# Reading a minibinder's interface with an AsnC-family regulator

The starting design is a 67-residue minibinder that lays its first strand along a strand of the target, with a helix resting alongside. The target is an AsnC-family transcriptional regulator from Pyrodictiaceae, or possibly one domain of it.

Target: MLDEVDLKLLQLLASNSRASLRELSRDLGVAVSTVHTRIQKLIREGVVRRFTIQPDYERLGYPITAVILVVVEGGRIEEVAERLREEPNLIAVYDVTGDYDLVLIGKFRSMSELNAFIKRLNRMPAIRRTVTSVVLKVFKEDPVAPLNPSLS

Starting design: ELDFPLDLNLRYSLEYEKDKDGIQAFVRVSDKDGKAPKAKVKIKLSEAEAAEFLANIERLRALVRAQ

The two are predicted to dock like this:
Amino acid sequence: MLDEVDLKLLQLLASNSRASLRELSRDLGVAVSTVHTRIQKLIREGVVRRFTIQPDYERLGYPITAVILVVVEGGRIEEVAERLREEPNLIAVYDVTGDYDLVLIGKFRSMSELNAFIKRLNRMPAIRRTVTSVVLKVFKEDPVAPLNPSLS
Amino acid sequence: ELDFPLDLNLRYSLEYEKDKDGIQAFVRVSDKDGKAPKAKVKIKLSEAEAAEFLANIERLRALVRAQ
């Protein structure tokens, strides 16, 4: 069960995960040992899945973002989703309601790489159809935004 | 040569669809209002034309980002 200290700790870490235990202790008004214990609790319970970075993909040479809608042969959505979980270009794979079965978000180094990926998708027997929209501009992409609604 | 004039009032996507003849590529075009008069217009593309379409989209993307 998450209490008020746990929620505030999550918010502080979402804003700056490199904050020291001393800084977090000061901001939360609790002992450093309590901060440490609570972080371990959040990890153990799976609330914090991992500490990582949020890179600027354009500066890393992946300037192309694409939204790929996928229609899958009936009964094979889970099979396709598991295969796509391994694709390094995809940052998200969603099983969705509506006219399509999966929504994919991917980062690509070039239009050539994107097209090669889409063609590879369509060679999978379970995939019937794809519709790809190239993202013109990314206005927001922040997986922790709900933890920091007043910060951006 | 397939000429896709870039128009900021239109929306474009690349579709791949399997049929009995294999994997087919199409461009879908619709207007910005989401109405579908040209969304039903699917223009079949060869592999070379699909690559050229994506290059044209890259140019459109560059124009949008320059604004």

All structures and changes in binding here come from computation, not experiment. Each round makes swaps in the template, the best design so far. Residues numbered 100 or higher belong to the target, and the rest are the binder's unless marked otherwise.

## The paired strand and the helix

Q: S13 grazes V131, T132 and S133. Does S13L improve, impair or maintain binding?

A: It likely maintains it, so the template stays. Leucine packs against V131 and S133, while R61 loses its salt bridge to target E58, possibly offsetting any gain.

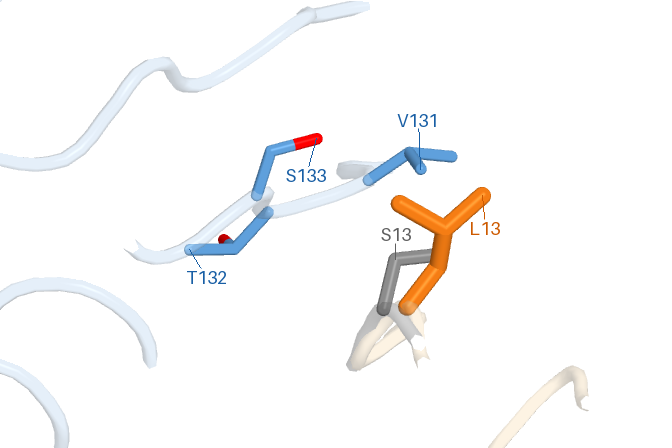
S13L beside V131, T132 and S133, with the old side chain gray, the new one orange and target residues blue. In every panel, a dashed line is a polar contact in that particular model; the text goes by what most predictions agree on, which may be fewer bonds.

Q: Neither loop residue P37 nor helix residue A55 holds a steady target contact. Does P37G+A55E leave binding intact?

A: Yes, and predicted binding improves, making this the template. G37 makes no contact, E55 only brushes M111, and R61's salt bridge disappears. These contacts do not explain the gain.

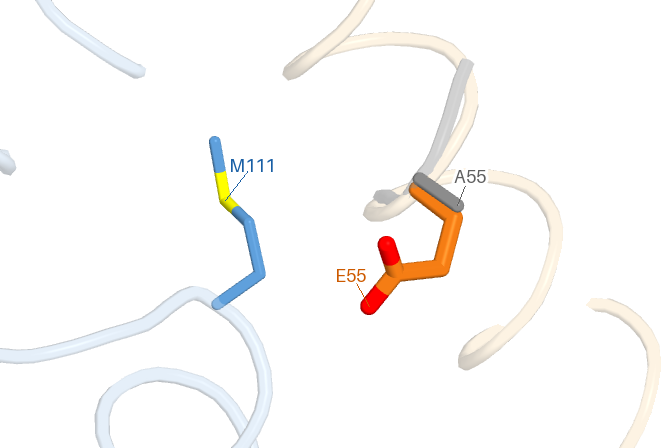
A55E near M111.

Q: In the helix, I57 now rests on M111 and V134. What would you expect from I57L?

A: Expect roughly unchanged binding and the same template. Leucine keeps only V134, suggesting that the M111 contact is dispensable here.

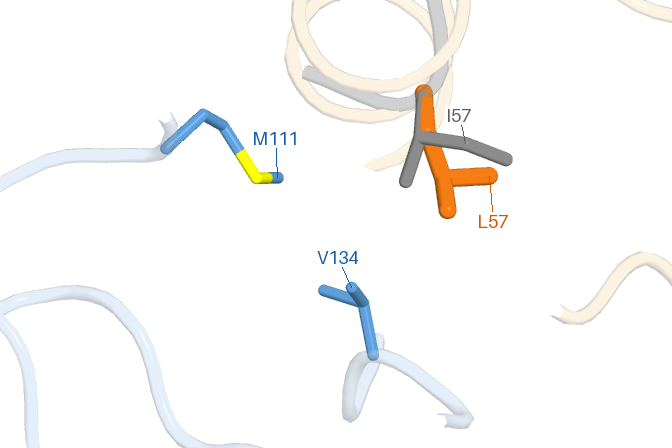
I57L with M111 and V134.

Q: R28, on the second strand, hydrogen-bonds to Y100 but sits near the like-charged R129, while binder E58 lies against M111. Does R28N+E58Y improve, impair or maintain binding?

A: It likely maintains it, and neither swap is kept. N28 just reaches V131, and Y58 packs on target I64 and M111. Relieving repulsion and adding packing may merely balance the lost hydrogen bond.

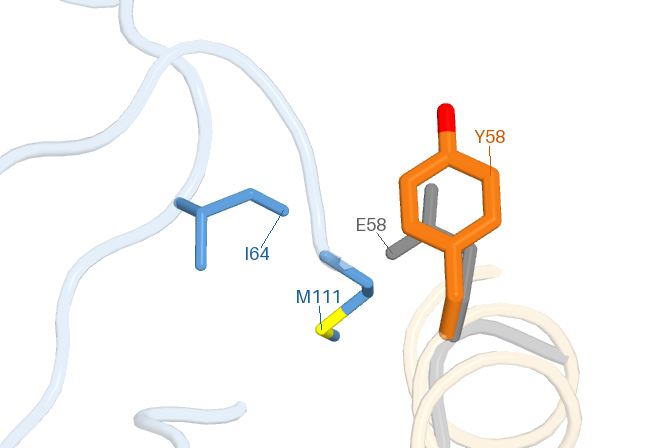
E58Y with target I64 and M111.

Q: Helix residue L54 sits against M111 and N115. Does L54A leave binding intact?

A: No, predicted binding falls sharply, and L54 stays. The variant cannot be placed reliably on the target. Alanine is probably too short to fill the space against this target helix.

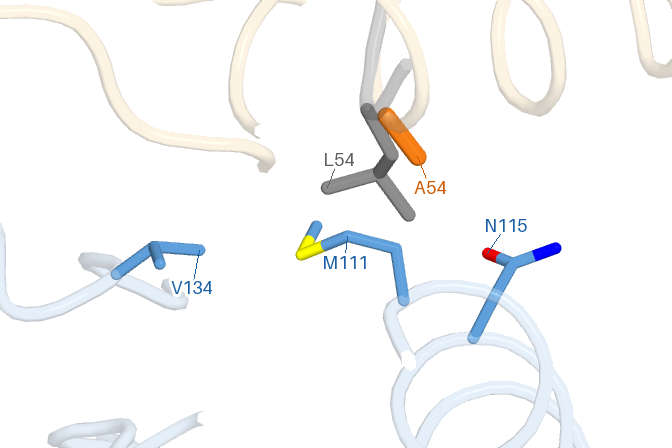
L54A with M111, N115 and V134.

## The end of the first strand and its surroundings

Q: K18 hydrogen-bonds to the backbones of N122, M124 and I127 and pairs backbone-to-backbone with R128. I23 contacts N122 and R123, R28 bonds to Y100, and A51 grazes N115. What would you expect from K18M+I23E+R28L+A51Q?

A: Expect much weaker binding; the template stands. No dependable pose emerges. Methionine lacks the amino group that lysine offers to backbone carbonyls, a plausible cause, though four swaps share the result.

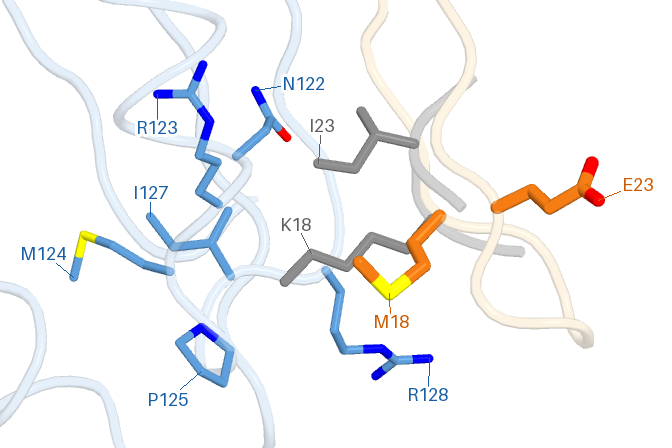
K18M and I23E near the target stretch from N122 to R128.

Q: L14 pairs with T132's backbone, K18 holds its hydrogen bonds, E55 brushes M111, and R61 bonds to target P63's backbone and leans on L136. Does L14S+K18I+E55Y+R61Y improve, impair or maintain binding?

A: It likely impairs it severely and is dropped. The binder's placement is again uncertain. Losing lysine's hydrogen bonds or leucine's nonpolar bulk could be responsible, but neither is isolated.

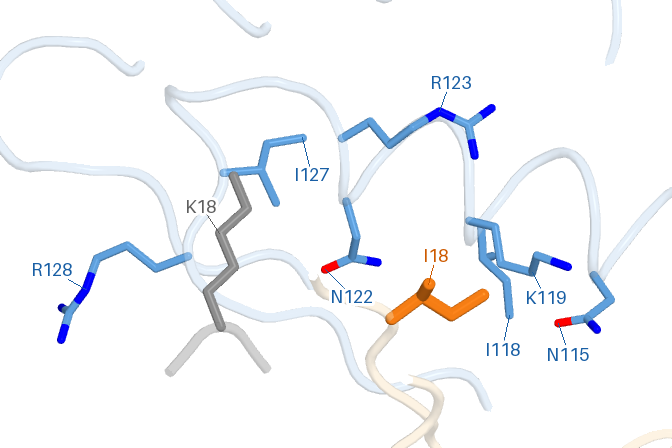
K18I laid onto the template's pose, near N122, I127 and R128.

## Across the sheet and helix

Q: V27, on the second strand, has no lasting target contact. Does V27A leave binding intact?

A: Yes, and it is predicted to improve it, giving a new template. Alanine makes no contact either, but S13 gains a hydrogen bond to S133 and I57 leaves M111. The smaller side chain may let the binder settle differently.

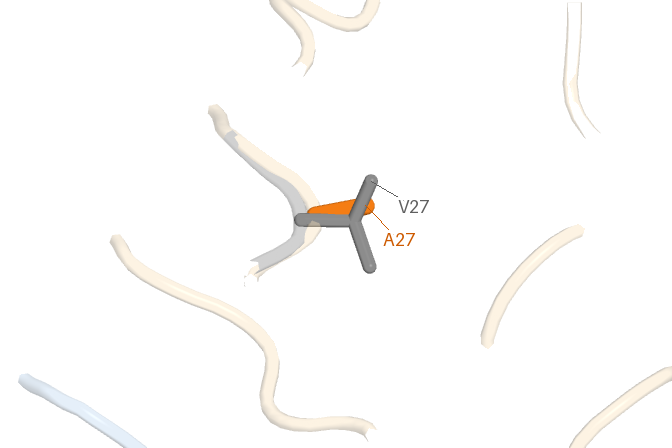
V27A, with no target residue close enough to draw.

Q: S13 now hydrogen-bonds to S133, and I57 rests on V134. What would you expect from S13A+I57L?

A: Expect about the same binding, with no change of template. A13 only skims V131, T132 and S133, while L57 keeps V134. The serine's hydrogen bond seems to contribute little.

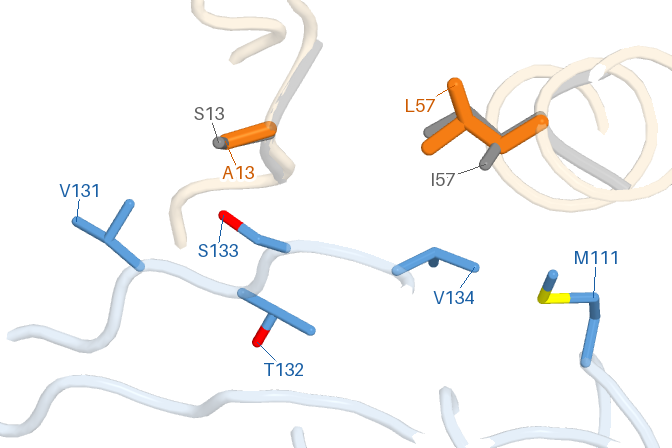
S13A and I57L near M111 and the target stretch from V131 to V134.

Q: R28 lies on V131 near R129, while strand residues L10, Q24 and V41 have no steady target contact. Does L10I+Q24A+R28F+V41E improve, impair or maintain binding?

A: It likely impairs it and is set aside. None of the new residues engages the target. Losing the V131 contact or disturbing the binder's sheet might account for the decline.

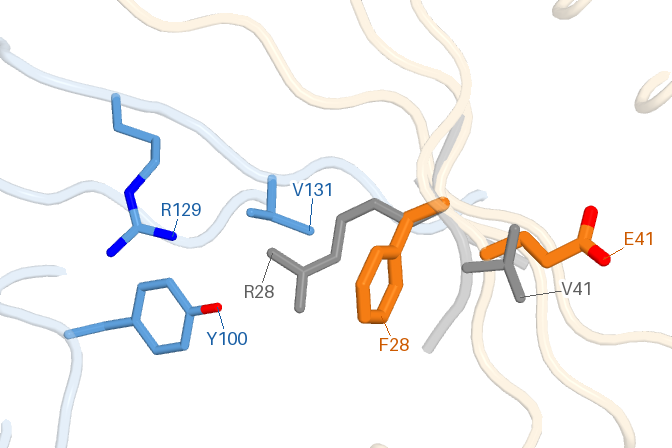
R28F and V41E, shown with Y100, R129 and V131.

Q: D3 in a loop, A25 in the second strand, and N56 and L63 in the helix all lack steady target contacts. Does D3N+A25R+N56A+L63E leave binding intact?

A: Yes, modelled binding improves, and all four enter the template. None engages the target. K18 gains packing on I127, S13 loses its bond to S133, and Y16 lets go of N115 and K119. The benefit seems indirect and cannot be assigned to one swap.

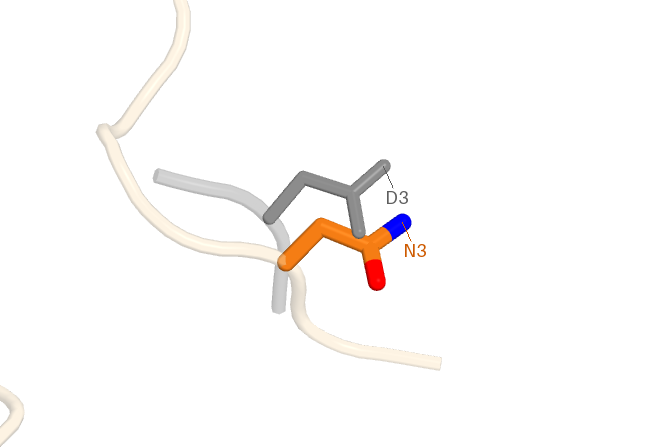
D3N, with no target residue near enough to show.

Q: R11, on the first strand, grazes L136, and binder E58 lies against M111. What would you expect from R11W+E58Y?

A: Expect far weaker binding, so both are discarded. W11 holds no contact, while Y58 again packs on target I64 and M111. Since E58Y was tolerated alongside R28N, suspicion falls on the bulky tryptophan, though it is not tested alone.

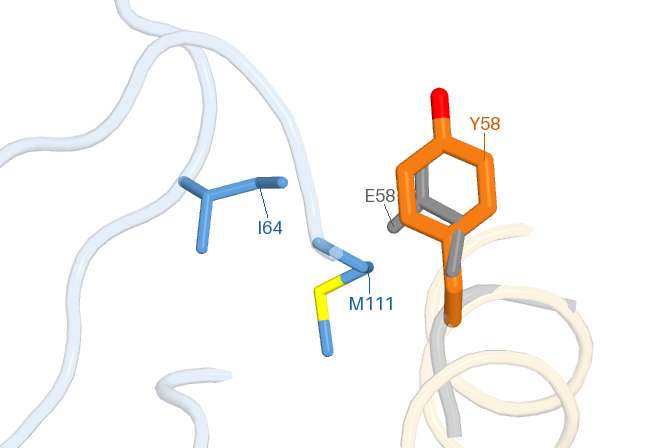
E58Y beside target I64 and M111.

## Where strand and helix meet the target

Q: L14 hydrogen-bonds to T132 through its backbone. Does L14M improve, impair or maintain binding?

A: It likely impairs it greatly, and leucine stays. The backbone bond survives, and K18 loses its packing on N122. That hardly explains so large a drop; perhaps leucine's branched shape supports the strand's fit.

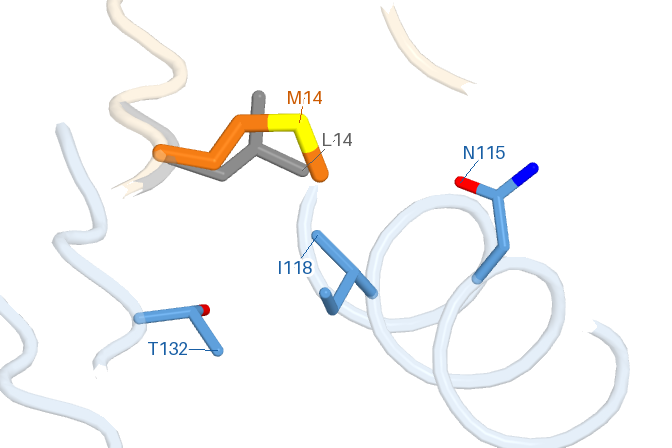
L14M with N115, I118 and T132.

Q: L14 pairs with T132, E17 lies along R129, E47 forms a salt bridge with K119, and L54 contacts M111 and N115. Does L14I+E17K+E47A+L54F leave binding intact?

A: No, predicted binding weakens, and the template holds. I14 and K17 keep the old contacts, and F54 adds L114 and I118, but A47 loses K119. Y16 shifts from N122 to N115 and K119. The lost salt bridge, a positive charge beside R129, or either reshaped nonpolar side chain could be the cost.

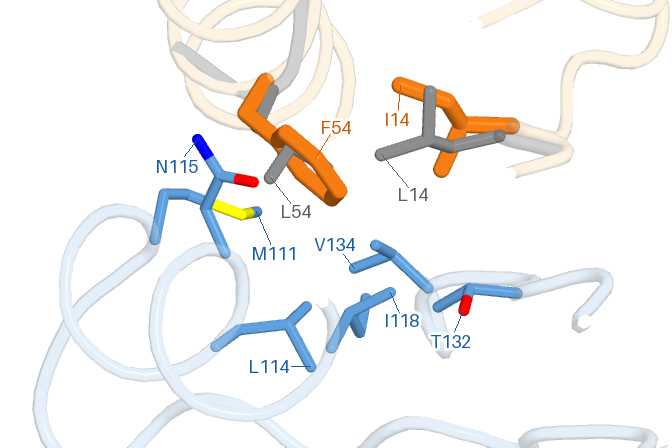
L54F and L14I near M111, L114, N115, I118 and T132.

Q: Binder E58 touches M111, while R61 bonds to target P63's backbone and packs on target I64 and L136. What would you expect from E58Y+R61M?

A: Expect little change in binding; neither swap is adopted. Y58 covers target I64 and M111, M61 keeps L136, and R65 picks up a bond to target P63. Neighbors appear to compensate for the missing arginine.

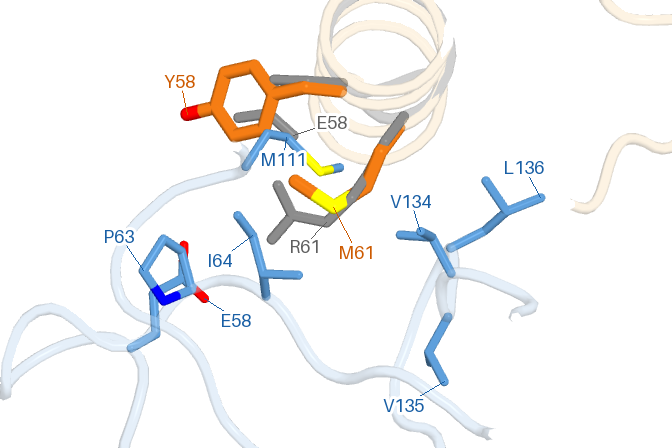
R61M and E58Y with target P63, I64, M111 and L136.

Q: L14 pairs with T132, and R28 rests on V131 near R129. Does L14F+R28D improve, impair or maintain binding?

A: It likely impairs it badly and is not kept. F14 retains the backbone bond and D28 scarcely reaches V131, although S13, Y16 and I57 gain contacts. Aspartate should suit the positive R129, so the L14M result makes position 14 the likelier cause.

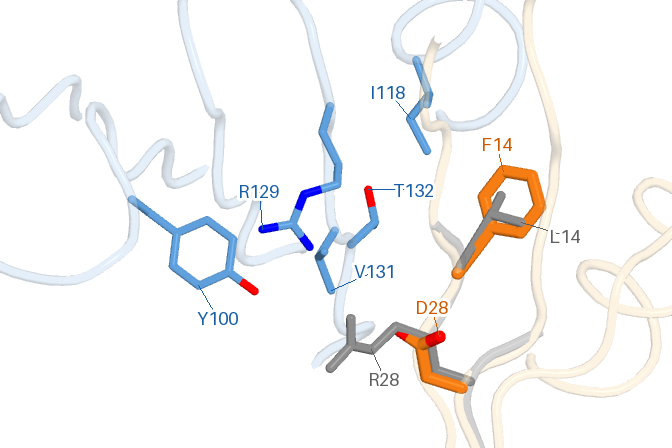
L14F and R28D with I118, R129, V131 and T132.

Q: E17 lies along R129. Does E17I leave binding intact?

A: Yes, predicted binding is essentially untouched, and the template stays. Isoleucine also packs on R129, while E15 loses its packing there and R28 leaves V131. A negative charge seems unnecessary at position 17.

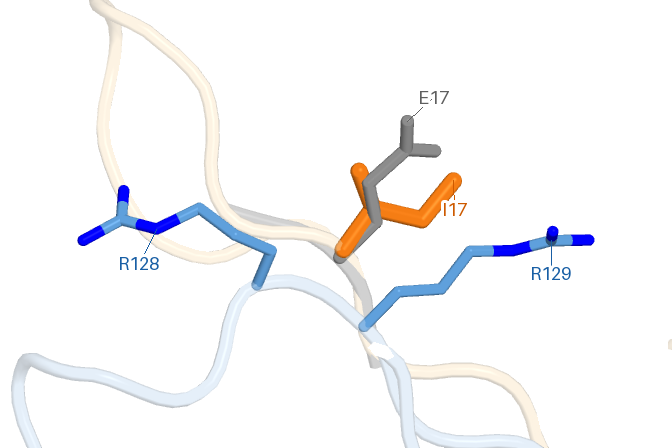
E17I with R128 and R129.

## The whole interface

The best design carries D3N+A25R+V27A+P37G+A55E+N56A+L63E. It is predicted to bind far better than the start, with a confidently modelled interface.

Final design: ELNFPLDLNLRYSLEYEKDKDGIQRFARVSDKDGKAGKAKVKIKLSEAEAAEFLEAIERLRAEVRAQ

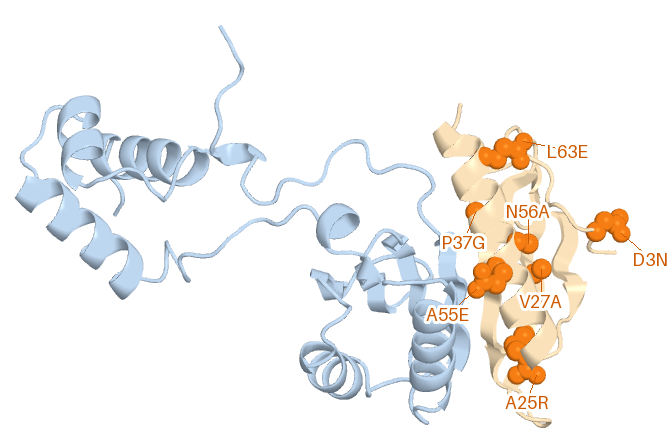
The final complex, with the target pale blue, the binder pale orange and side chains that differ from the start as orange spheres.

The predictions favor a strand whose positions 14, 16 and 18 pair with T132, T130 and R128. Leucine is preferred at 14, and at 54 against M111 and N115. Lysine at 18 suits the backbone of N122, M124 and I127, though it is only replaced alongside other swaps. The modelled interface also has Y16 on I118 and N122, acidic E15 and E47 facing R129 and K119, and nonpolar I57 and V64 on V134 and L136.

Positions 13, 17, 57, 58 and 61 tolerate some change, and the predicted gains come from positions with little or no target contact. The predictions argue against shrinking L54, replacing L14 and, less certainly, removing K18 or putting tryptophan at 11. They also give no reason to assume that extra contacts alone strengthen binding.